Designing a minibinder against a Rap1a immunity protein domain

The target was a Rap1a immunity protein domain-containing protein from Alphaproteobacteria. The site was a mostly helical surface with a few adjoining loops, and the binder was a 93-residue, five-helix protein. All structures and binding effects here were computed, not measured, and may be mistaken.

Target sequence: MRKSSLAQIAAITAIAFASSMPTYAASESVKTKEFLTYDYASQEYFIKLTINTATVIATQIRPDMAQCIASWYGDTPAETKKKDAEILATMKRLPETYPSAVLIAILQKHCGKFGK

Starting binder: MEKEKVVEQFFSYVELVLGGSPEAEALKKLIKEEKEEYDKNDPNRPNFYGAEELREAFKDVSDEDLIKLLAVMANYGISPKEFEKLKEEVKKL

The two are predicted to dock like this:
Amino acid sequence: MRKSSLAQIAAITAIAFASSMPTYAASESVKTKEFLTYDYASQEYFIKLTINTATVIATQIRPDMAQCIASWYGDTPAETKKKDAEILATMKRLPETYPSAVLIAILQKHCGKFGK
Amino acid sequence: MEKEKVVEQFFSYVELVLGGSPEAEALKKLIKEEKEEYDKNDPNRPNFYGAEELREAFKDVSDEDLIKLLAVMANYGISPKEFEKLKEEVKKL
């Protein structure tokens, strides 16, 4: 347990090196263009799950980033619904990439890097 | 169905980083239960589902593994180099 799941991850951290870091397998992953064909409730759930997960992680490793994300995304249904719509509009411009990657890029646009 | 695909994709992130751990099983159970509540379309449901439960589930996960989970979310299907280009494109939008 302690070692087997880390082999892949150790390779990622050993080098910090954009050109040498692995791309995780994506053969069965959903591209943004397919994601955009899903019903709104599924899109909304994925967006909220991804942002909520990123915020919780940032609370533990980069609290200033977590606070920025929470402030940007909002607290009320009206605020977050507006942000979800902006996120979906951005995804429409990027159909050949992946929804989680687009989401993380959007968070970093507004709030900076997680790794600071 | 499409609803299951978005949940299965998130489970892939969790398996890549935490596979075989009690934390991974707890997170999968939480996500499955939260999705079931979300699908009921209850107008009184909270705006963010499971935030405190996610904090509790992650509290015993190392910072190293949490950073890896973020990296998986950013680099699933896209290299770090391609992700940097994506960030530049997103800034223009």

Each candidate added a few replacements to the best binder so far, called the reference, and was compared with it.

The first candidate was Y13I/L54R/F58E. Binder Y13, in helix 1, hydrogen-bonded to target S100, while L54 and F58, in helix 3, lay against target N52/V56 and T53/V56. Predicted binding was much weaker, and no reliable pose emerged. Putting charges on a largely uncharged patch may have hurt, as may losing the tyrosine.

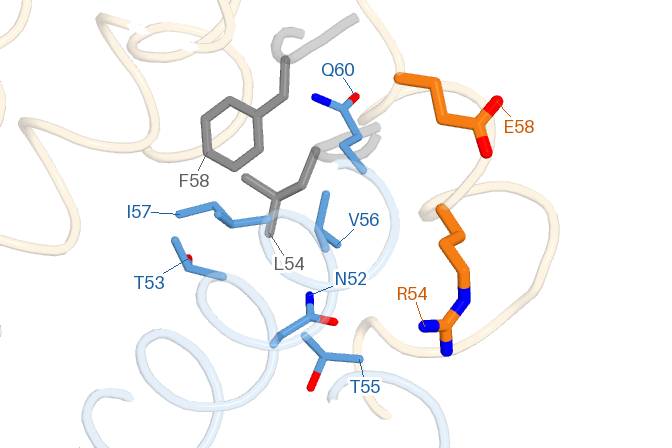
L54R/F58E laid onto the earlier pose near target N52, T53 and V56, with old side chains gray, new ones orange and target residues blue. Each close-up shows one of several predicted models, with close polar atoms joined by dashes; the discussion ignores those that don't recur across predictions.

V72I/A74D altered helix 4, where the valine touched target Y24 and the alanine touched target I104. This candidate was far inferior by the score and could not be placed with confidence. Aspartate was the likelier culprit, since a charge is costly to bury against isoleucine.

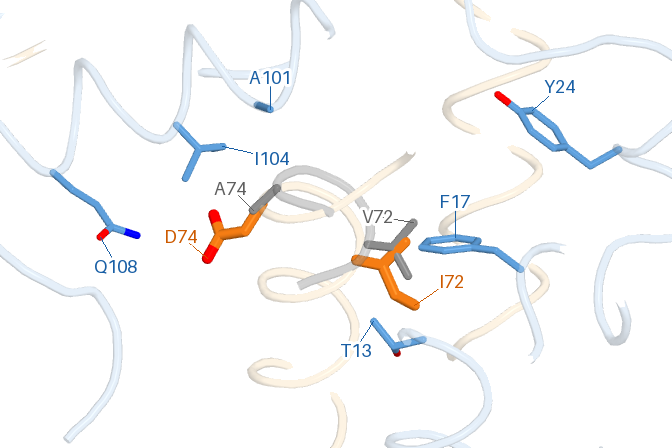
A74D/V72I near target Y24 and I104.

Next came Y13F/A74I/Y76F/V90I. Binder Y13 and A74 met target S100 and I104, loop residue Y76 bonded to the backbone of target A25, and V90 in helix 5 rested on target A105, I106 and K109. The set was predicted to weaken binding. Although I90 reached further, to target L94 and V102, both phenylalanines lost the tyrosines' hydrogen bonds, which may have outweighed that gain.

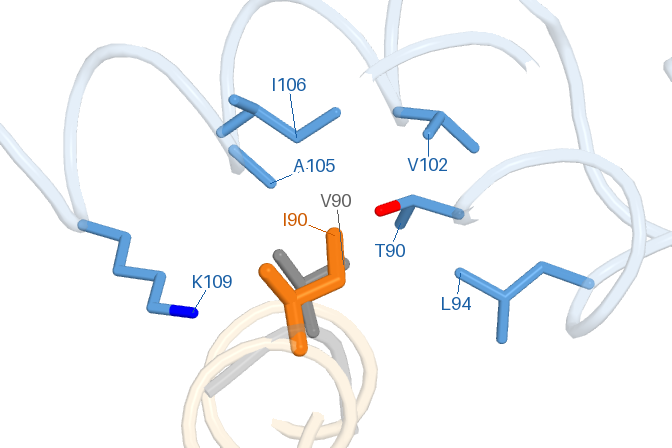
V90I among target L94, V102, A105, I106 and K109.

In M73I/L93F, the helix 4 methionine had spanned target T50, T53 and I104, with backbone bonds to S100 and A101, and the leucine had touched target R93 and L94. The candidate was predicted to bind more weakly. F93 added target T90, but I73 lost both threonines and the A101 bond, perhaps because a branched side chain lacks methionine's reach.

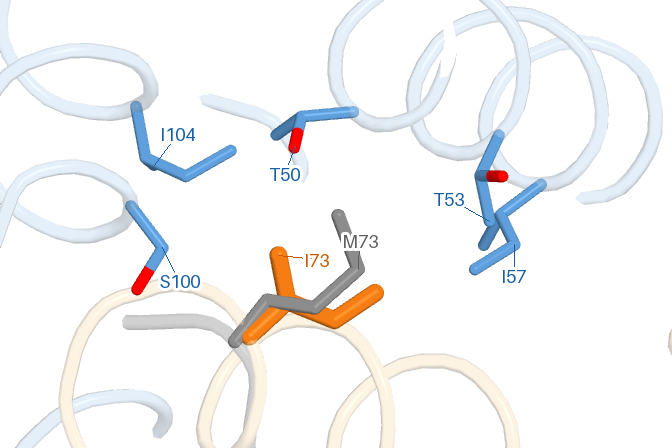
M73I near target T50, T53, S100 and I104.

K35R/N75Q replaced a helix 2 lysine lying against target Y45 and a helix 4 asparagine whose backbone paired with that of target Y24. Predicted binding was weaker. R35 kept its contact, but Q75 made no lasting one, and nearby binder M73 and G77 lost backbone bonds too. The end of helix 4 had probably been disturbed.

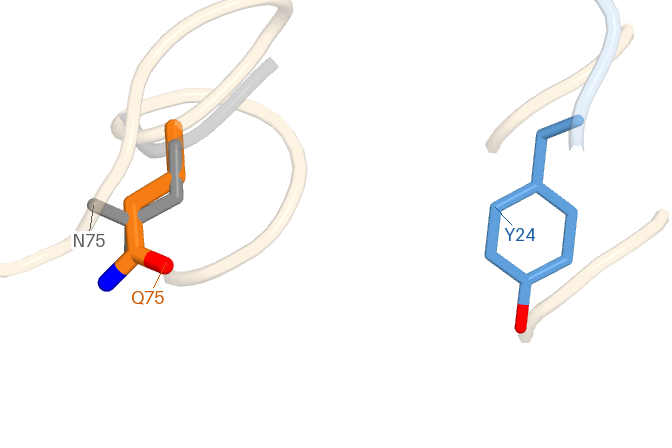
N75Q beside target Y24.

E2D/Q9M changed helix 1, where E2 touched target Y38, and Q9 touched target S29 and bonded to the backbone of V30. This pair was predicted to strengthen binding and became the reference. M9 settled among target V30, F35, F46 and P99, a greasy cluster that plausibly suited methionine better than an amide. D2 gained a bond to the backbone of target D39, despite their like charges, so either replacement could have helped.

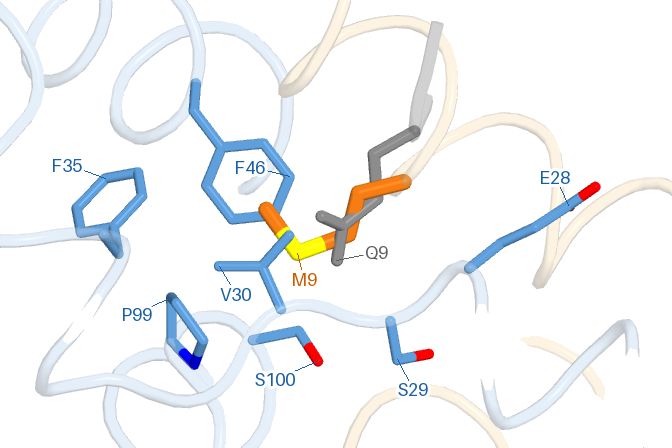
Q9M among target V30, F35, F46 and P99.

S12K/E34N/K35A followed. In the new reference, binder E34 touched target Y45, while S12 and K35 had no stable partner. The candidate was superior by the score and was carried forward. K12 formed a salt bridge with target E28, and both N34 and A35 lay against Y45. The added charge pair or a closer fit around the ring could explain the gain.

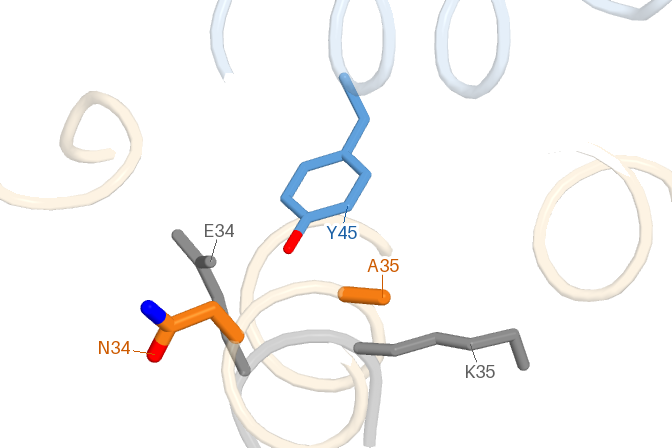
E34N/K35A beside target Y45, with the old binder laid onto the new pose.

K3M/L70I/K87L/E89L spanned three helices. Binder K3 met target S42 and Y45, L70 met target I57 and F114, K87 touched target A105 and bonded to Q108, and E89 grazed target L94. Predicted binding was stronger, making this the reference. M3 added target A41, I70 added A54 and I104, L87 lay against A105 and Q108 without the bond, and L89 rested on L94. More hydrophobic coverage probably helped, though no replacement was tested alone.

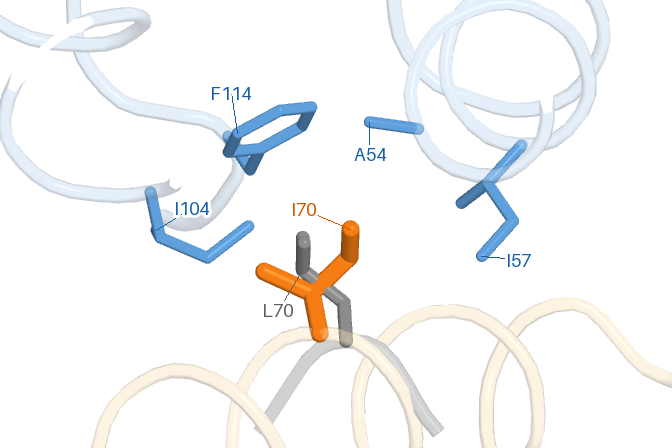
L70I among target A54, I57, I104 and F114.

I70E/L86E/V90L involved that same isoleucine and two helix 5 residues: L86, against target L94, A101, V102 and A105, and V90, against target A105, I106 and K109. It was predicted to bind far more weakly. The pose shifted, E70 retained only target F114, and E86 and L90 lost steady contact. The glutamates likely could not be buried on such a nonpolar surface.

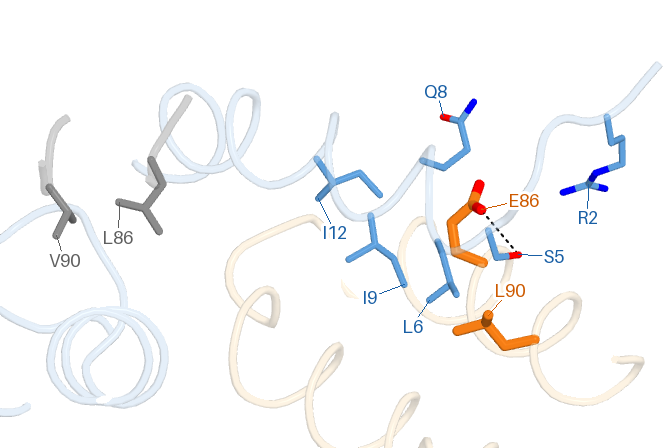
L86E/V90L near target L6, I9 and I12, with the old binder laid onto the new pose.

For V6H/A74F, the helix 1 valine had nestled among target F35, Y38, S42 and F46, and the alanine had faced target I104. Predicted binding was much weaker. In a shifted pose, H6 kept only F46, while F74 took up contacts with target T50, S100 and A101. Both rings may have been too bulky for the original fit.

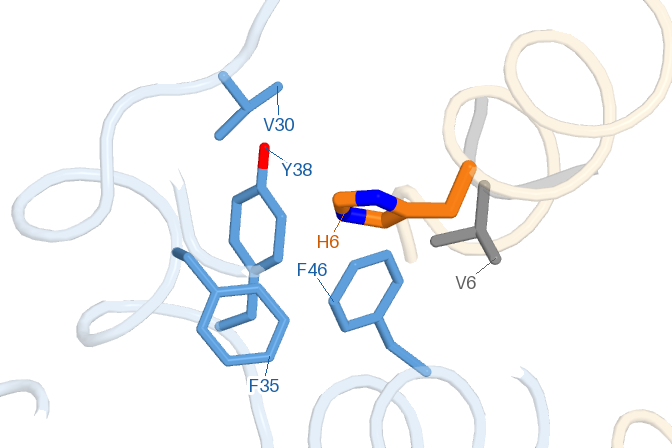
V6H near target F35, Y38 and F46, with the old binder laid onto the new pose.

N34E/N75V/V90Y replaced the asparagine against target Y45, another that now only brushed target Y24, and the valine against target A105, I106 and K109. The result was far inferior by the score. The binder moved, leaving E34 and Y90 without steady partners and V75 grazing target Y45 and L49. Glutamate had been accommodated at 34 earlier, so suspicion fell more on the other two.

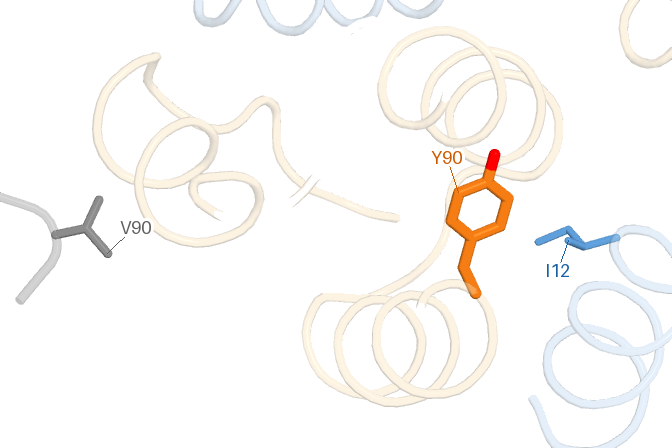
V90Y near target I12, with the old binder laid onto the new pose.

D2E/V6I/M9L returned to helix 1, where D2 met target Y38 and D39, V6 sat among the target's aromatic rings, and M9 touched target V30 and F46. These replacements were predicted to weaken binding greatly, and no dependable pose remained. With no contacts to inspect, crowding between I6 and L9 was only a guess.

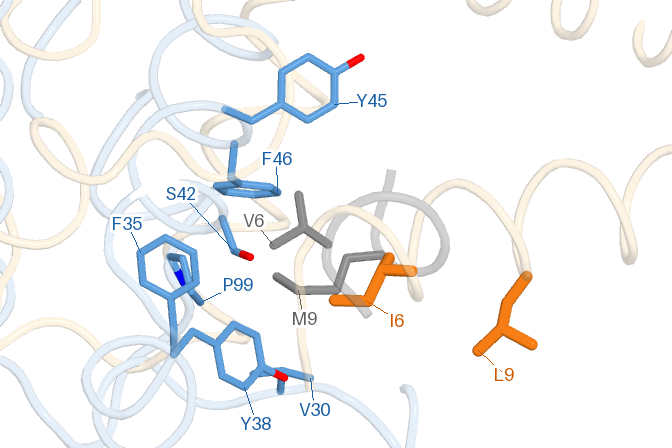
V6I/M9L laid onto the earlier pose near target V30, F35, Y38 and F46.

In A35G/F83L/K91N, the alanine had touched target Y45, the helix 5 phenylalanine had covered target A101, I104 and A105, and the lysine had met target K109. Predicted binding was weaker. G35 made a backbone bond to Y45, but N91 only skimmed K109 and L83 lost steady contact. Leucine may have been too small for the ring's place, and glycine tends to loosen helices.

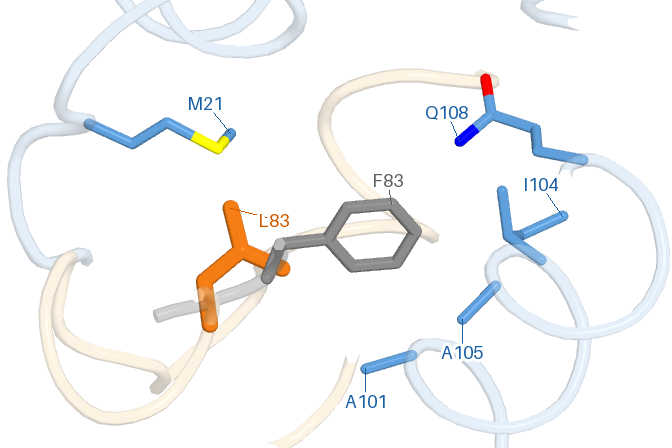
F83L near target A101, I104 and A105.

Y13W/F48K/F58L/V90A came next. Binder Y13 met target F46 and S100, loop residue F48 touched target Y45, K48, L49 and N52, F58 met target T53 and V56, and V90 sat by target A105, I106 and K109. The candidate was predicted to bind more weakly. W13 kept its neighbors but lost the S100 bond, the new lysine only grazed target N52 and D75, L58 lost T53, and A90 lost steady contact. Several small losses probably added up.

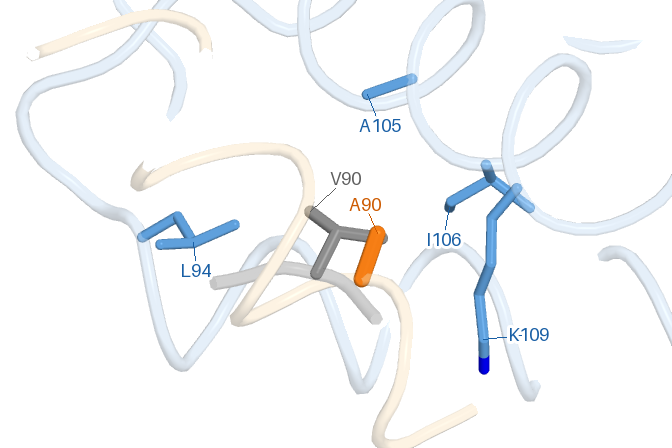
V90A near target A105, I106 and K109.

Y13T/L54Y/K91Q exchanged the tyrosine bonded to target S100, the leucine against target N52 and the lysine against target K109. It was inferior by the score. Y54 gained a hydrogen bond to target T53 and Q91 kept its contact, but T13 had no stable partner. The likeliest cost was that threonine's hydroxyl could not reach as far as tyrosine's.

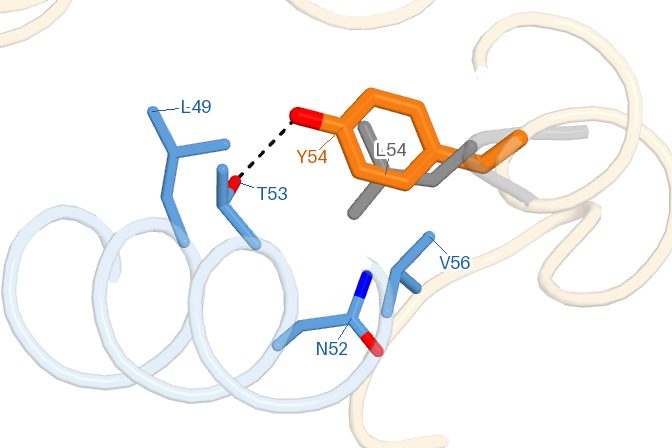
L54Y near target N52, T53 and V56.

D42P/F48A altered a binder loop, where D42 had no steady partner and F48 lay across target Y45, K48, L49 and N52. Predicted binding was about the same, and the reference stayed. P42 made no lasting contact and A48 merely brushed N52. The ring's many contacts apparently contributed little, unless proline offset their loss.

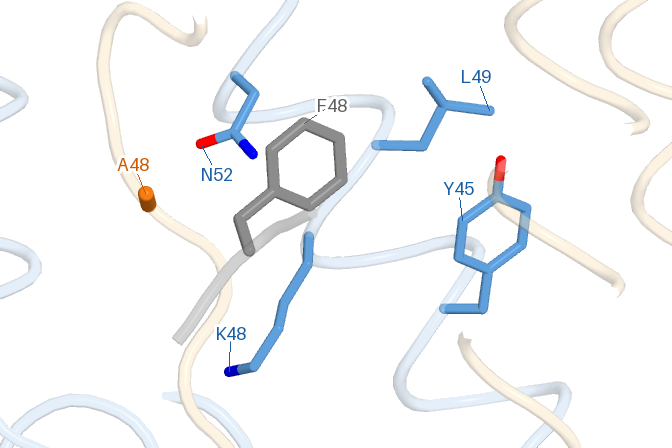
F48A near target Y45, K48, L49 and N52.

With V6I/Y13N/I31M, the valine had met target F35, Y38, S42 and F46, the tyrosine target F46 and S100, and the helix 2 isoleucine target Y45 and L49. The combination was predicted to weaken binding. I6 traded S42 for Y45 and M31 preserved its contacts, but N13 hardly reached S100. Isoleucine could evidently be housed at 6, so losing the tyrosine again seemed the better explanation.

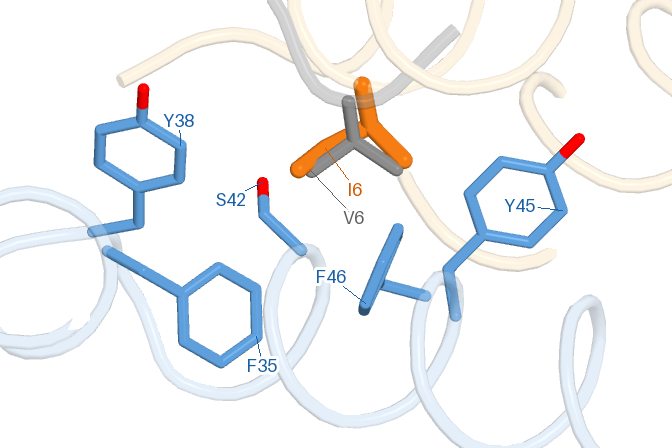
V6I among target F35, Y38, S42, Y45 and F46.

G50F/L54M replaced a loop glycine with no steady partner and the leucine against target N52. The candidate was level with the reference by the score and was not kept. F50 reached target L49 and M54 moved to target T53 and V56, but binder I70 lost target I104. Gains and losses may have cancelled.

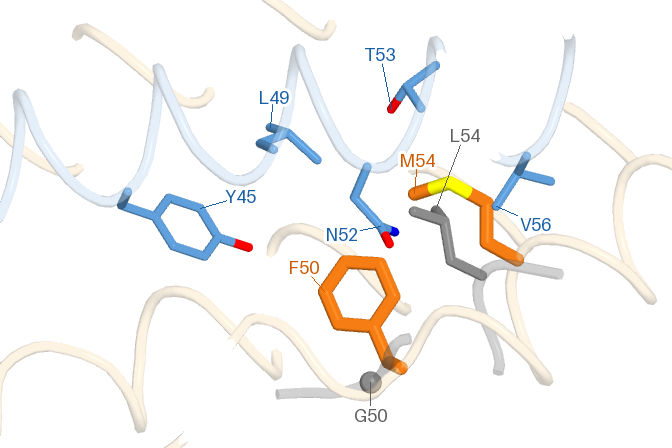
L54M/G50F near target L49, N52, T53 and V56.

F48L/K59R/L69V/L87M changed the loop phenylalanine, a lysine grazing target Q60, a leucine on target I57 and another on target A105 and Q108. Predicted binding was essentially unchanged, so the reference stood. R59, V69 and M87 kept their predecessors' contacts, while L48 only skimmed target N52, again suggesting that the ring was dispensable.

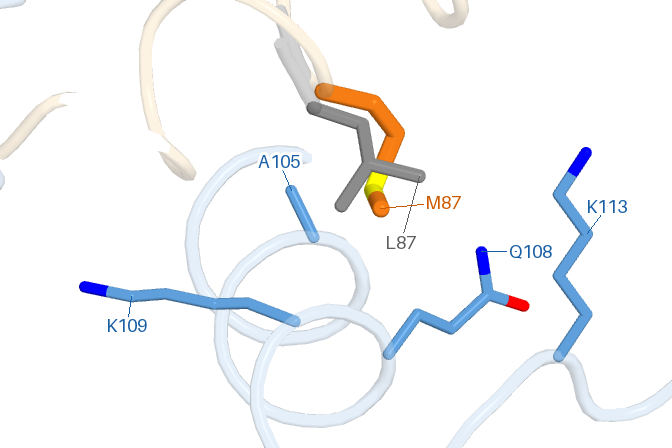
L87M near target A105 and Q108.

The best design overall therefore carried E2D/K3M/Q9M/S12K/E34N/K35A/L70I/K87L/E89L. It was predicted to bind far more tightly than the start, with a confidently modelled interface, although the K12 salt bridge was not among its final contacts.

Final binder: MDMEKVVEMFFKYVELVLGGSPEAEALKKLIKENAEEYDKNDPNRPNFYGAEELREAFKDVSDEDLIKLIAVMANYGISPKEFEKLLELVKKL

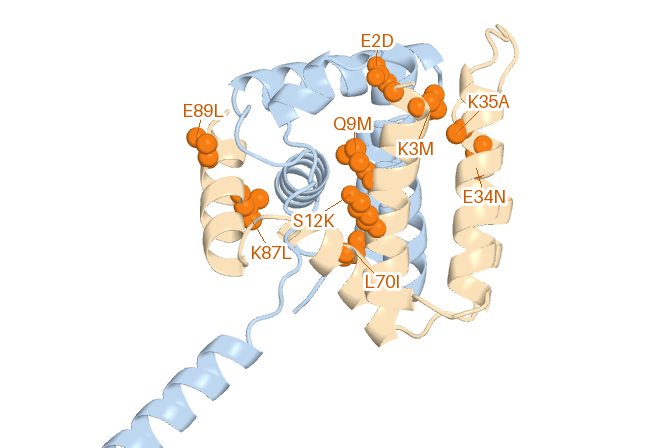
The final complex, with the target pale blue, the binder pale orange and side chains that differ from the start as orange spheres.

The predictions favored well-fitted hydrophobic side chains on two patches, with the caveat that replacements were always tested in groups. Around target V30, F35, Y38 and F46, they favored a compact valine at binder position 6 and a flexible methionine at 9. Beside them, tyrosine at 13 supplied both a ring and a hydroxyl for target S100, and every candidate that replaced it ranked lower. Target Y45 was suited by binder M3 and the short N34 and A35.

On the patch running from target I57 across A101, I104 and A105 to L94, the predictions favored binder I70, M73, F83 and leucines at 86, 87 and 89, with alanine kept at 74 and valine at 90. Binder positions 48, 54, 69 and 87 tolerated other nonpolar residues. They argued against charges at 58, 70, 74 or 86, extra bulk at 6 or 74, and resizing 90 in either direction.